The target is a stress-response A/B barrel domain-containing protein from Selenastraceae, or possibly one domain of it.

Target sequence: MAAHVQHVVVIKFQEHTSDDQIAAFFADALEMTKHIPGITKFVHGPNCSPEGLTGDFTHAFIMSFESAAARDGYLPHDKHEEFKAKWLPSVEKIFVIDI

Starting nanobody, numbered sequentially along the chain: QVQLQESGGGSVQPGGSLTLSCAASGYTDKLDWMGWFRQAPGKENEGVAAILVKSGATTYADSVKGRFTISRDNAKDTVYLRMNSLKPEDTAIYYCASKRYDPSSGRFPRYWGQGTQVTVSS

Backbone model:
Amino acid sequence: MAAHVQHVVVIKFQEHTSDDQIAAFFADALEMTKHIPGITKFVHGPNCSPEGLTGDFTHAFIMSFESAAARDGYLPHDKHEEFKAKWLPSVEKIFVIDI
Amino acid sequence: QVQLQESGGGSVQPGGSLTLSCAASGYTDKLDWMGWFRQAPGKENEGVAAILVKSGATTYADSVKGRFTISRDNAKDTVYLRMNSLKPEDTAIYYCASKRYDPSSGRFPRYWGQGTQVTVSS
């Protein structure tokens, strides 16, 4: 039985990244998910945690995969690589955990 | 520390070609991303083309797709921007940039070159 994977990504965008650019980042990410097999859910949003335990991270997304194999296929996928090439300059800080 | 040195800028007629190069030195074996930005007079800095160092994946601004090609020489730590079918609107200072992931902080520090002028005029 394949276990589902939650791919959790926490982001701080570069200084001066506009709200429109941030919206475009997540719009592009959503469009990317339509071309990559095995992604079952994509949620994202600004950090709304009140506890003061988030460092300086401002946004997160969670990408759900039907299996570890699907996550493993996503990581080198051409559409994911193109997305990273476009948006890496807008990322100041990133943290990733899969569960 | 990473240092970036651009070369290959100059003046050309519309429809002409130029190739820019950017030589990286320093801790270059840890680079993740290299790319080109440009700034025209009175305009904001815009991304032109980029390449992921490990995979070779590329991206281009819509305004340059089909005319510009980014490539990398792994042996020389050099990226190139081949610019064909140049238009007056391509006139700008072109800056090489790179990013390197720092796993101890989770940050992507960015390094800039000094820029090279490209002028396209009739």

All structures and binding outcomes here are computed predictions, and none has been measured.

## Step 1: Binder positions 52 and 106

What does Leu52→Ser + Gly106→Asp do, when Leu52 in CDR2 rests against the target's helical Glu81, Lys84 and Ala85, and Gly106 in CDR3 forms a backbone hydrogen bond with its strand residue Ile94?

The modelled interaction gets much weaker, with no reliable placement for the nanobody. Serine probably covers too little of the helix, and aspartate may be costly beside a hydrophobic strand residue, but the two effects cannot be separated.

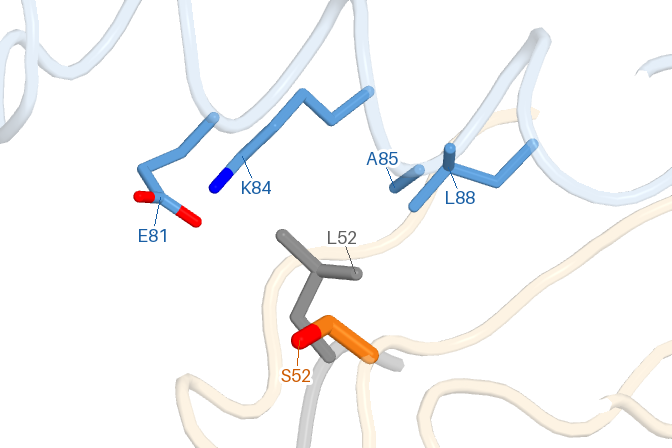
Leu52→Ser beside target Glu81, Lys84, Ala85 and Leu88, with the old side chain gray, the new one orange and target residues blue. Dashes in these pictures mark polar contacts in a single prediction; the description keeps to bonds found in a majority of the models.

## Step 2: Binder positions 101 and 107

How does Tyr101→Met + Arg107→Lys fare in CDR3? Tyr101 touches target Ile94, while Arg107 forms salt bridges with target Asp56 and Glu92, leans on Lys93 and sits near the like charges of Lys12 and Lys93.

The variant is predicted to bind far worse, and its position is uncertain. Lysine keeps the charge but may bridge the acids less well than arginine's broad tip. Losing the ring at 101 could also matter.

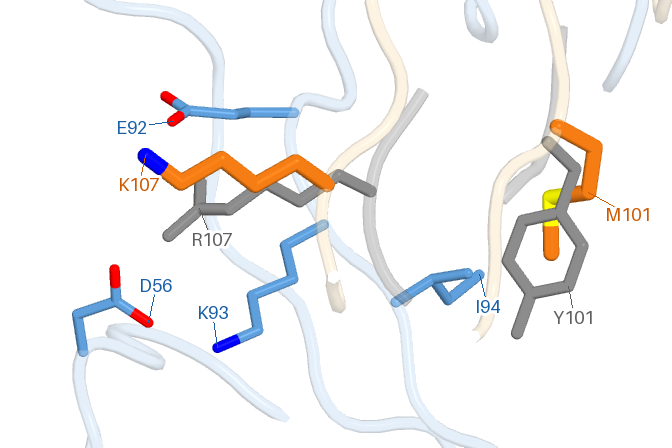
Tyr101→Met + Arg107→Lys laid onto the earlier pose, with target Asp56, Glu92, Lys93 and Ile94.

## Step 3: Binder position 55

Ser55 in CDR2 hydrogen-bonds to target Glu81. What follows from Ser55→Asn?

Predicted affinity decreases sharply, and no dependable complex emerges. Asparagine can also donate a hydrogen bond, so this spot may require serine's small size and short reach.

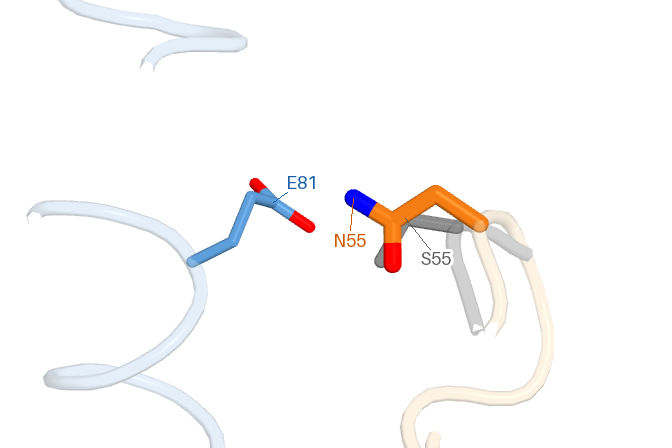
Ser55→Asn laid onto the earlier pose, with target Glu81.

## Step 4: Binder positions 55 and 101

What about Ser55→Asp + Tyr101→Gln, which replaces the hydroxyl bonded to target Glu81 and the ring lying on target Ile94?

This pair underperforms badly in silico, leaving the binding mode unresolved. Aspartate would face another negative charge, and polar glutamine is a poor partner for isoleucine. Either could be responsible.

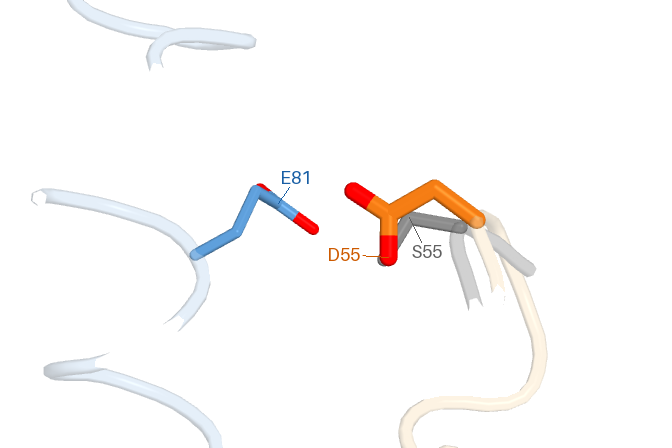
Ser55→Asp laid onto the earlier pose, with target Glu81.

## Step 5: Binder positions 33 and 101

Trp33 in CDR1 covers target Ala85, Leu88 and Pro89 and hydrogen-bonds to the Ala85 backbone, while Tyr101 meets target Ile94. What is the effect of Trp33→Ile + Tyr101→Val?

Predicted binding is reduced. Ile33 still touches Ala85 and Pro89 but loses Leu88 and the hydrogen bond, and Val101 has no consistent partner. The binder's Ser55 settles against Glu81, while its framework Phe37 leaves Pro89. These smaller hydrophobic side chains seem to lack the reach of the rings.

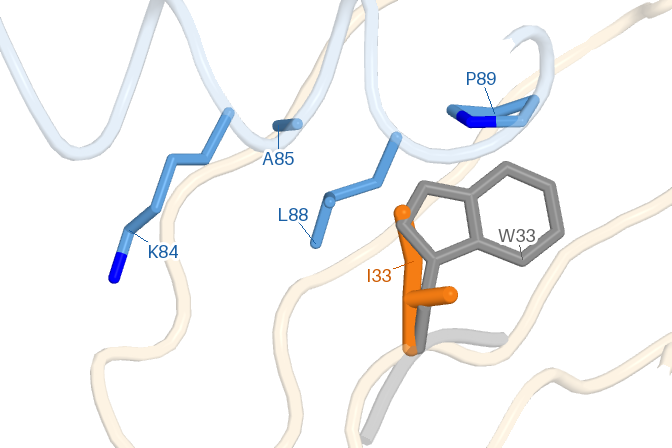
Trp33→Ile with target Lys84, Ala85, Leu88 and Pro89.

## Step 6: Binder positions 55 and 59

Where does Ser55→Thr + Thr59→Asp lead, given that Ser55 bonds to target Glu81 and Thr59, also in CDR2, lies against target Ala85 and Lys86?

The modelled interaction gets far weaker, without a trustworthy pose. Threonine's extra methyl may crowd position 55. Aspartate might pair with Lys86, but it would also bring charge against Ala85 and near the target's Glu82.

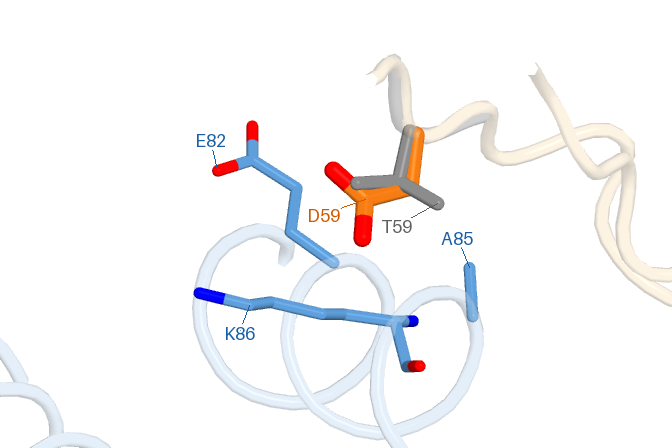
Thr59→Asp laid onto the earlier pose, with target Glu82, Ala85 and Lys86.

## Step 7: Binder position 52

What does Leu52→Met do on its own, at the residue that meets target Glu81, Lys84 and Ala85?

Predicted affinity decreases steeply, and the nanobody cannot be placed with confidence. Both side chains are hydrophobic and similar in size, and the contacts offer no explanation for so large a drop in this background.

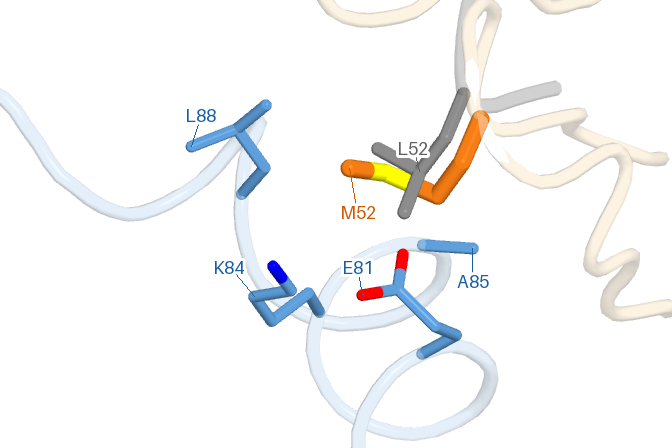
Leu52→Met with target Glu81, Lys84, Ala85 and Leu88.

## Step 8: Binder positions 106 and 107

Gly106 pairs with the backbone of target Ile94, and Arg107 bridges to target Asp56 and Glu92. How does Gly106→Asn + Arg107→Tyr compare?

It is predicted to bind much worse, with no convincing arrangement, so the starting sequence remains the best design so far. Tyrosine cannot form the salt bridges, a plausible cause, though polar asparagine may also suit the strand poorly.

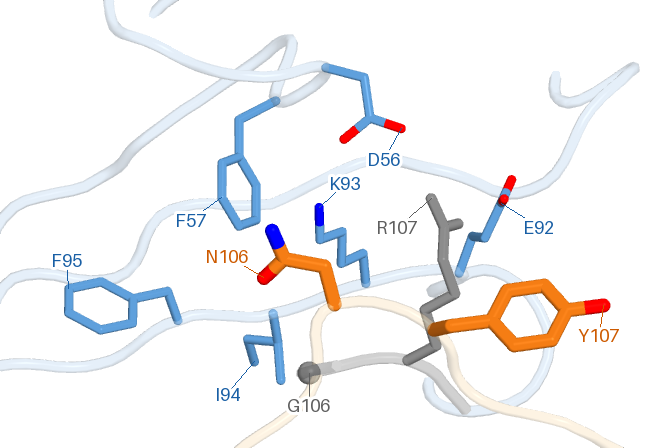
Gly106→Asn + Arg107→Tyr laid onto the earlier pose, with target Asp56, Glu92, Lys93, Ile94 and Phe95.

## Step 9: Binder positions 101 and 106

What comes of Tyr101→Phe + Gly106→Phe, where both original residues meet target Ile94, one by its ring and the other by its backbone?

The pair outperforms the start in silico, and both mutations are carried forward. Phe101 stays on Ile94, while Phe106 keeps the backbone hydrogen bond and adds contact with target Phe95. Burying more hydrophobic surface along the strand is a likely reason, although neither mutation is tested alone.

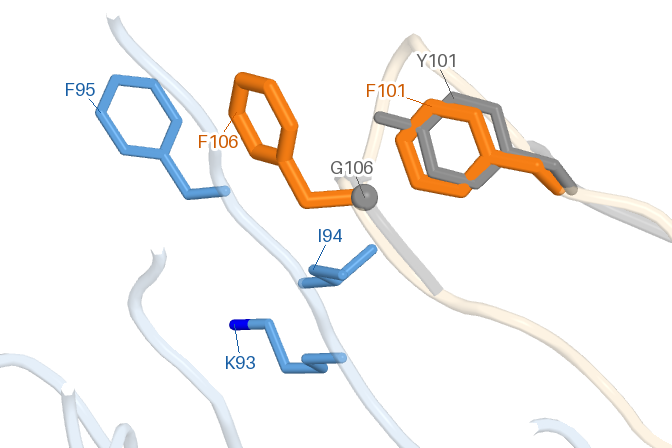
Tyr101→Phe + Gly106→Phe with target Lys93, Ile94 and Phe95.

## Step 10: Binder positions 55 and 108

In the best design so far, Ser55 bonds to and touches target Glu81. Phe108 in CDR3 nestles against target Leu88, Val91 and Ile94 and pairs with the Glu92 backbone. What does Ser55→His + Phe108→Asn bring?

Predicted binding is greatly reduced, and the pose becomes unreliable. Histidine may be too bulky for position 55, and asparagine would leave a hydrophobic patch poorly covered.

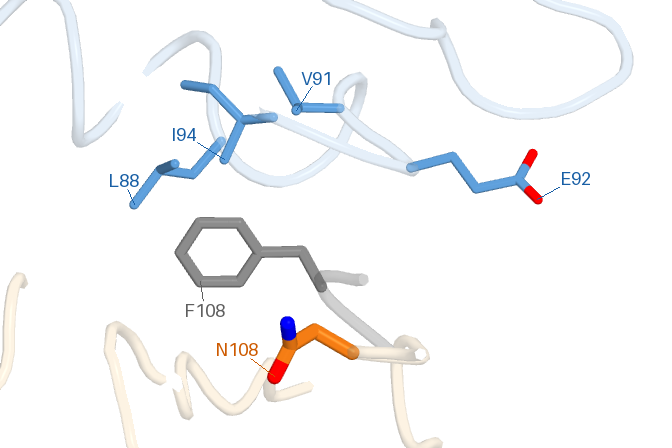
Phe108→Asn laid onto the earlier pose, with target Leu88, Val91, Glu92 and Ile94.

## Step 11: Binder position 108

And what of Phe108→Glu alone, replacing the ring that sits among target Leu88, Val91 and Ile94?

The modelled interaction gets much weaker, again with no secure placement. This single mutation shows that position 108 matters, presumably because glutamate puts a charge on nonpolar surface, close to the target's own Glu92.

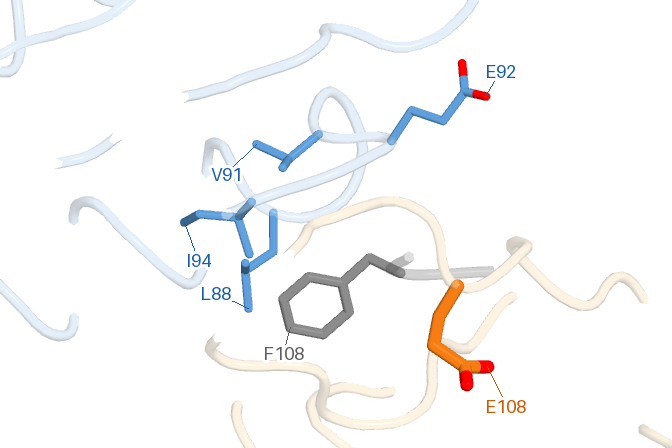
Phe108→Glu laid onto the earlier pose, with target Leu88, Val91, Glu92 and Ile94.

## Step 12: Binder positions 52 and 58

Leu52 lies on target Glu81, Lys84 and Ala85, whereas Thr58 in CDR2 only grazes target Glu82 and Ala85. How does Leu52→Ser + Thr58→Ser turn out?

The variant underperforms by a wide margin in silico. Ser52 hydrogen-bonds to Glu81 but gives up leucine's packing, Ser58 just brushes Glu82, and the binder's Phe37 loses target Pro89. Since position 58 is peripheral, the lost hydrophobic cover at 52 is the likelier cause.

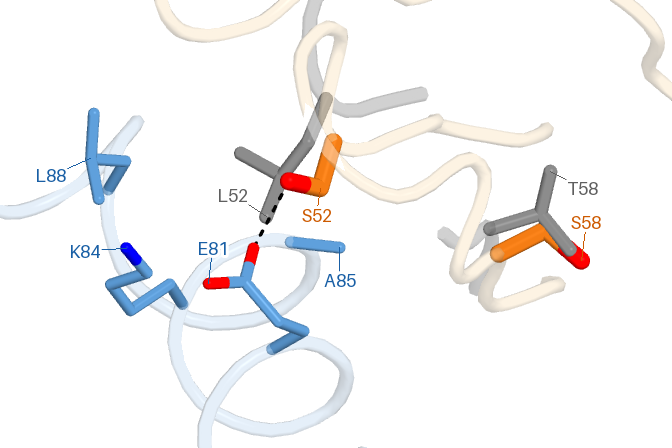
Leu52→Ser + Thr58→Ser with target Glu81, Lys84, Ala85 and Leu88.

## Step 13: Binder position 99

What happens with Lys99→Met, when this CDR3 lysine rests on target Leu88 and Pro89 and hydrogen-bonds to the backbone of Leu88 and Val91?

Predicted binding is essentially unchanged, and the mutation is not adopted at this step. Met99 keeps the packing without the hydrogen bonds. The binder's Arg110 now touches Pro89, and its Arg107 comes near the like charge of target Lys12. The lysine's nonpolar stem may matter more than its charged tip.

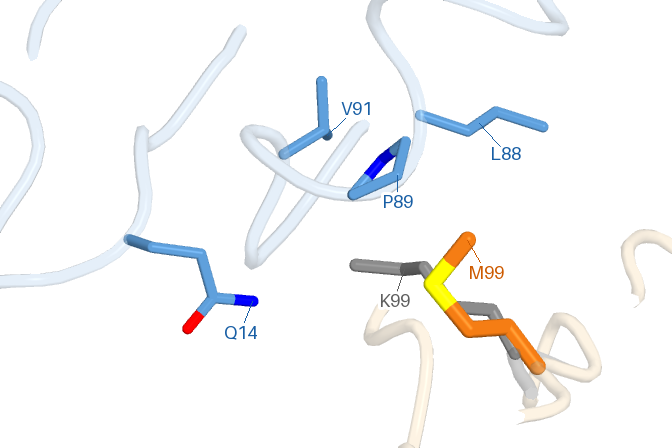
Lys99→Met with target Gln14, Leu88, Pro89 and Val91.

## Step 14: Binder positions 52 and 99

How do Leu52→Met + Lys99→Met behave together, with Leu52 on target Glu81, Lys84 and Ala85, and Lys99 held at target Leu88, Pro89 and Val91?

Predicted affinity increases, and both mutations enter the best design so far. Met52 touches Lys84 and Ala85, and Met99 touches Leu88 and Pro89. The binder's Ala57 gains target Glu82, while its Arg107 lies against Glu92 and nears Lys12.

Met99 alone was neutral, so Met52 appears to contribute, perhaps by adapting flexibly to the helix. Its opposite result in step 7 came without Met99, Phe101 or Phe106, which suggests that its value depends on the rest of the binder.

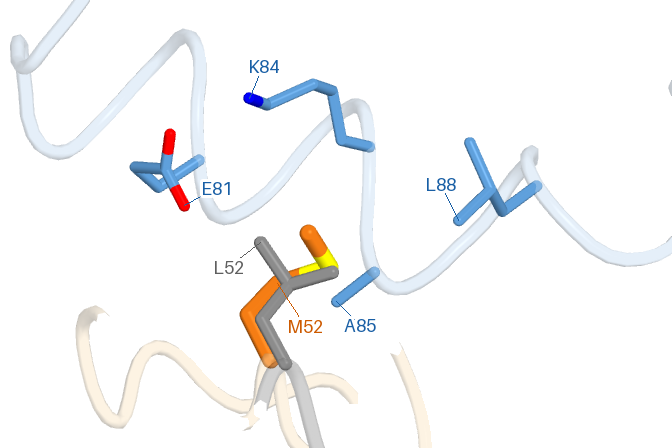
Leu52→Met with target Glu81, Lys84, Ala85 and Leu88.

## Step 15: Binder positions 101 and 108

Phe101 touches target Ile94, and Phe108 fits against target Leu88, Val91 and Ile94 while bonding to the Glu92 backbone. What does Phe101→Tyr + Phe108→Trp change?

The design is predicted to bind far worse. Trp108 retains only Ile94, Tyr101 makes no lasting contact, and the binder's Arg107 loses its Asp56 salt bridge, its packing on Glu92 and its proximity to Lys12. Tyrosine at 101 did reach Ile94 in the starting design, so the likelier explanation is that bulky tryptophan displaces the loop.

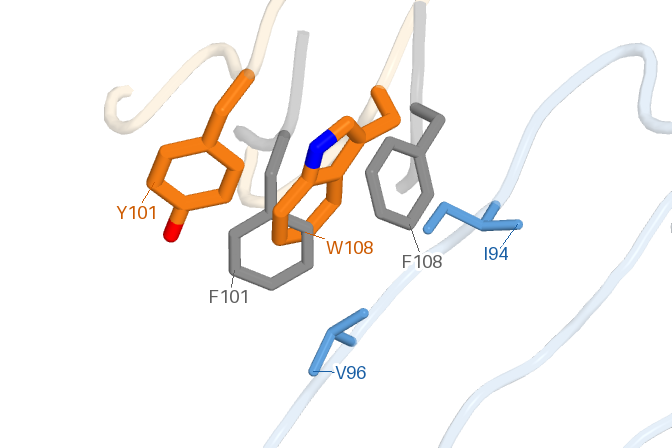
Phe101→Tyr + Phe108→Trp with target Ile94 and Val96, the earlier binder laid onto the new pose.

## Step 16: Binder position 109

What does Pro109→Ile do at a CDR3 position that has no regular contact with the target?

Predicted binding is improved, and the mutation is kept. Ile109 does not engage the target either, but the neighbouring Arg110 gains a hydrogen bond to target Gln14, while Arg107 stops packing against target Glu92. The effect is probably indirect, with removal of proline's backbone constraint letting the loop settle differently.

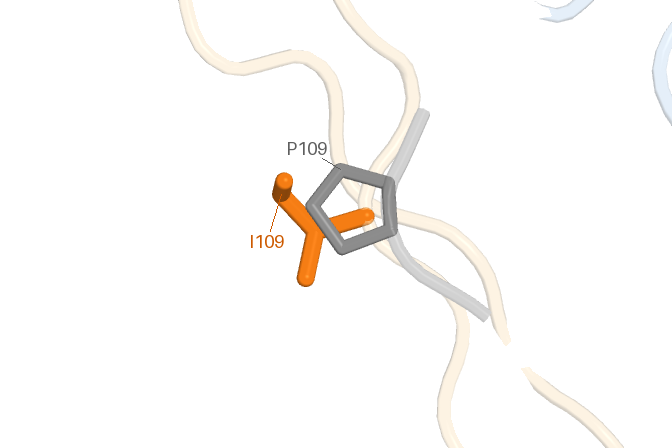
Pro109→Ile, with no target residue near enough to be drawn.

## What does this target want from a binder?

The best design overall carries Leu52→Met + Lys99→Met + Tyr101→Phe + Gly106→Phe + Pro109→Ile. It has a confidently modelled interface and is predicted to bind far better than the start.

Final nanobody: QVQLQESGGGSVQPGGSLTLSCAASGYTDKLDWMGWFRQAPGKENEGVAAIMVKSGATTYADSVKGRFTISRDNAKDTVYLRMNSLKPEDTAIYYCASMRFDPSSFRFIRYWGQGTQVTVSS

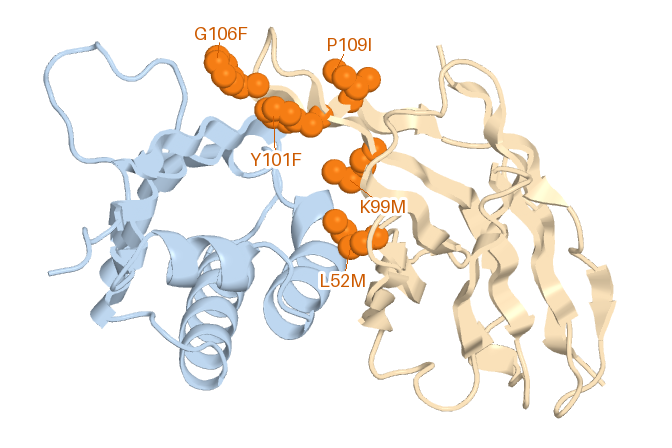
The final complex, with the target pale blue, the binder pale orange and side chains that differ from the start as orange spheres.

On the target's helix, the predictions favor hydrophobic cover over Ala85, Leu88 and Pro89. The binder supplies this with Trp33, Phe37, Met52 and Met99, supported by Thr59, though methionine at 52 helps only in the later background. Beside target Glu81, they favor a small hydrogen-bond donor, Ser55.

Along the target's strand, they favor backbone pairing with Glu92 and Ile94, surrounded by phenylalanines. The binder's Phe108 covers Leu88, Val91 and Ile94, Phe101 adds to Ile94, and Phe106 reaches Phe95. Its Arg107 makes a salt bridge with target Glu92, and with isoleucine at 109, Arg110 hydrogen-bonds to target Gln14 and the backbone of Pro89 and Val91.

The predictions argue most directly against glutamate at binder position 108 and asparagine at 55. With less certainty, because the mutations came in pairs, they also disfavor other replacements at those positions, smaller residues at 33, serine at 52, aspartate at 59, non-aromatic residues at 101, polar ones at 106 and the loss of arginine at 107.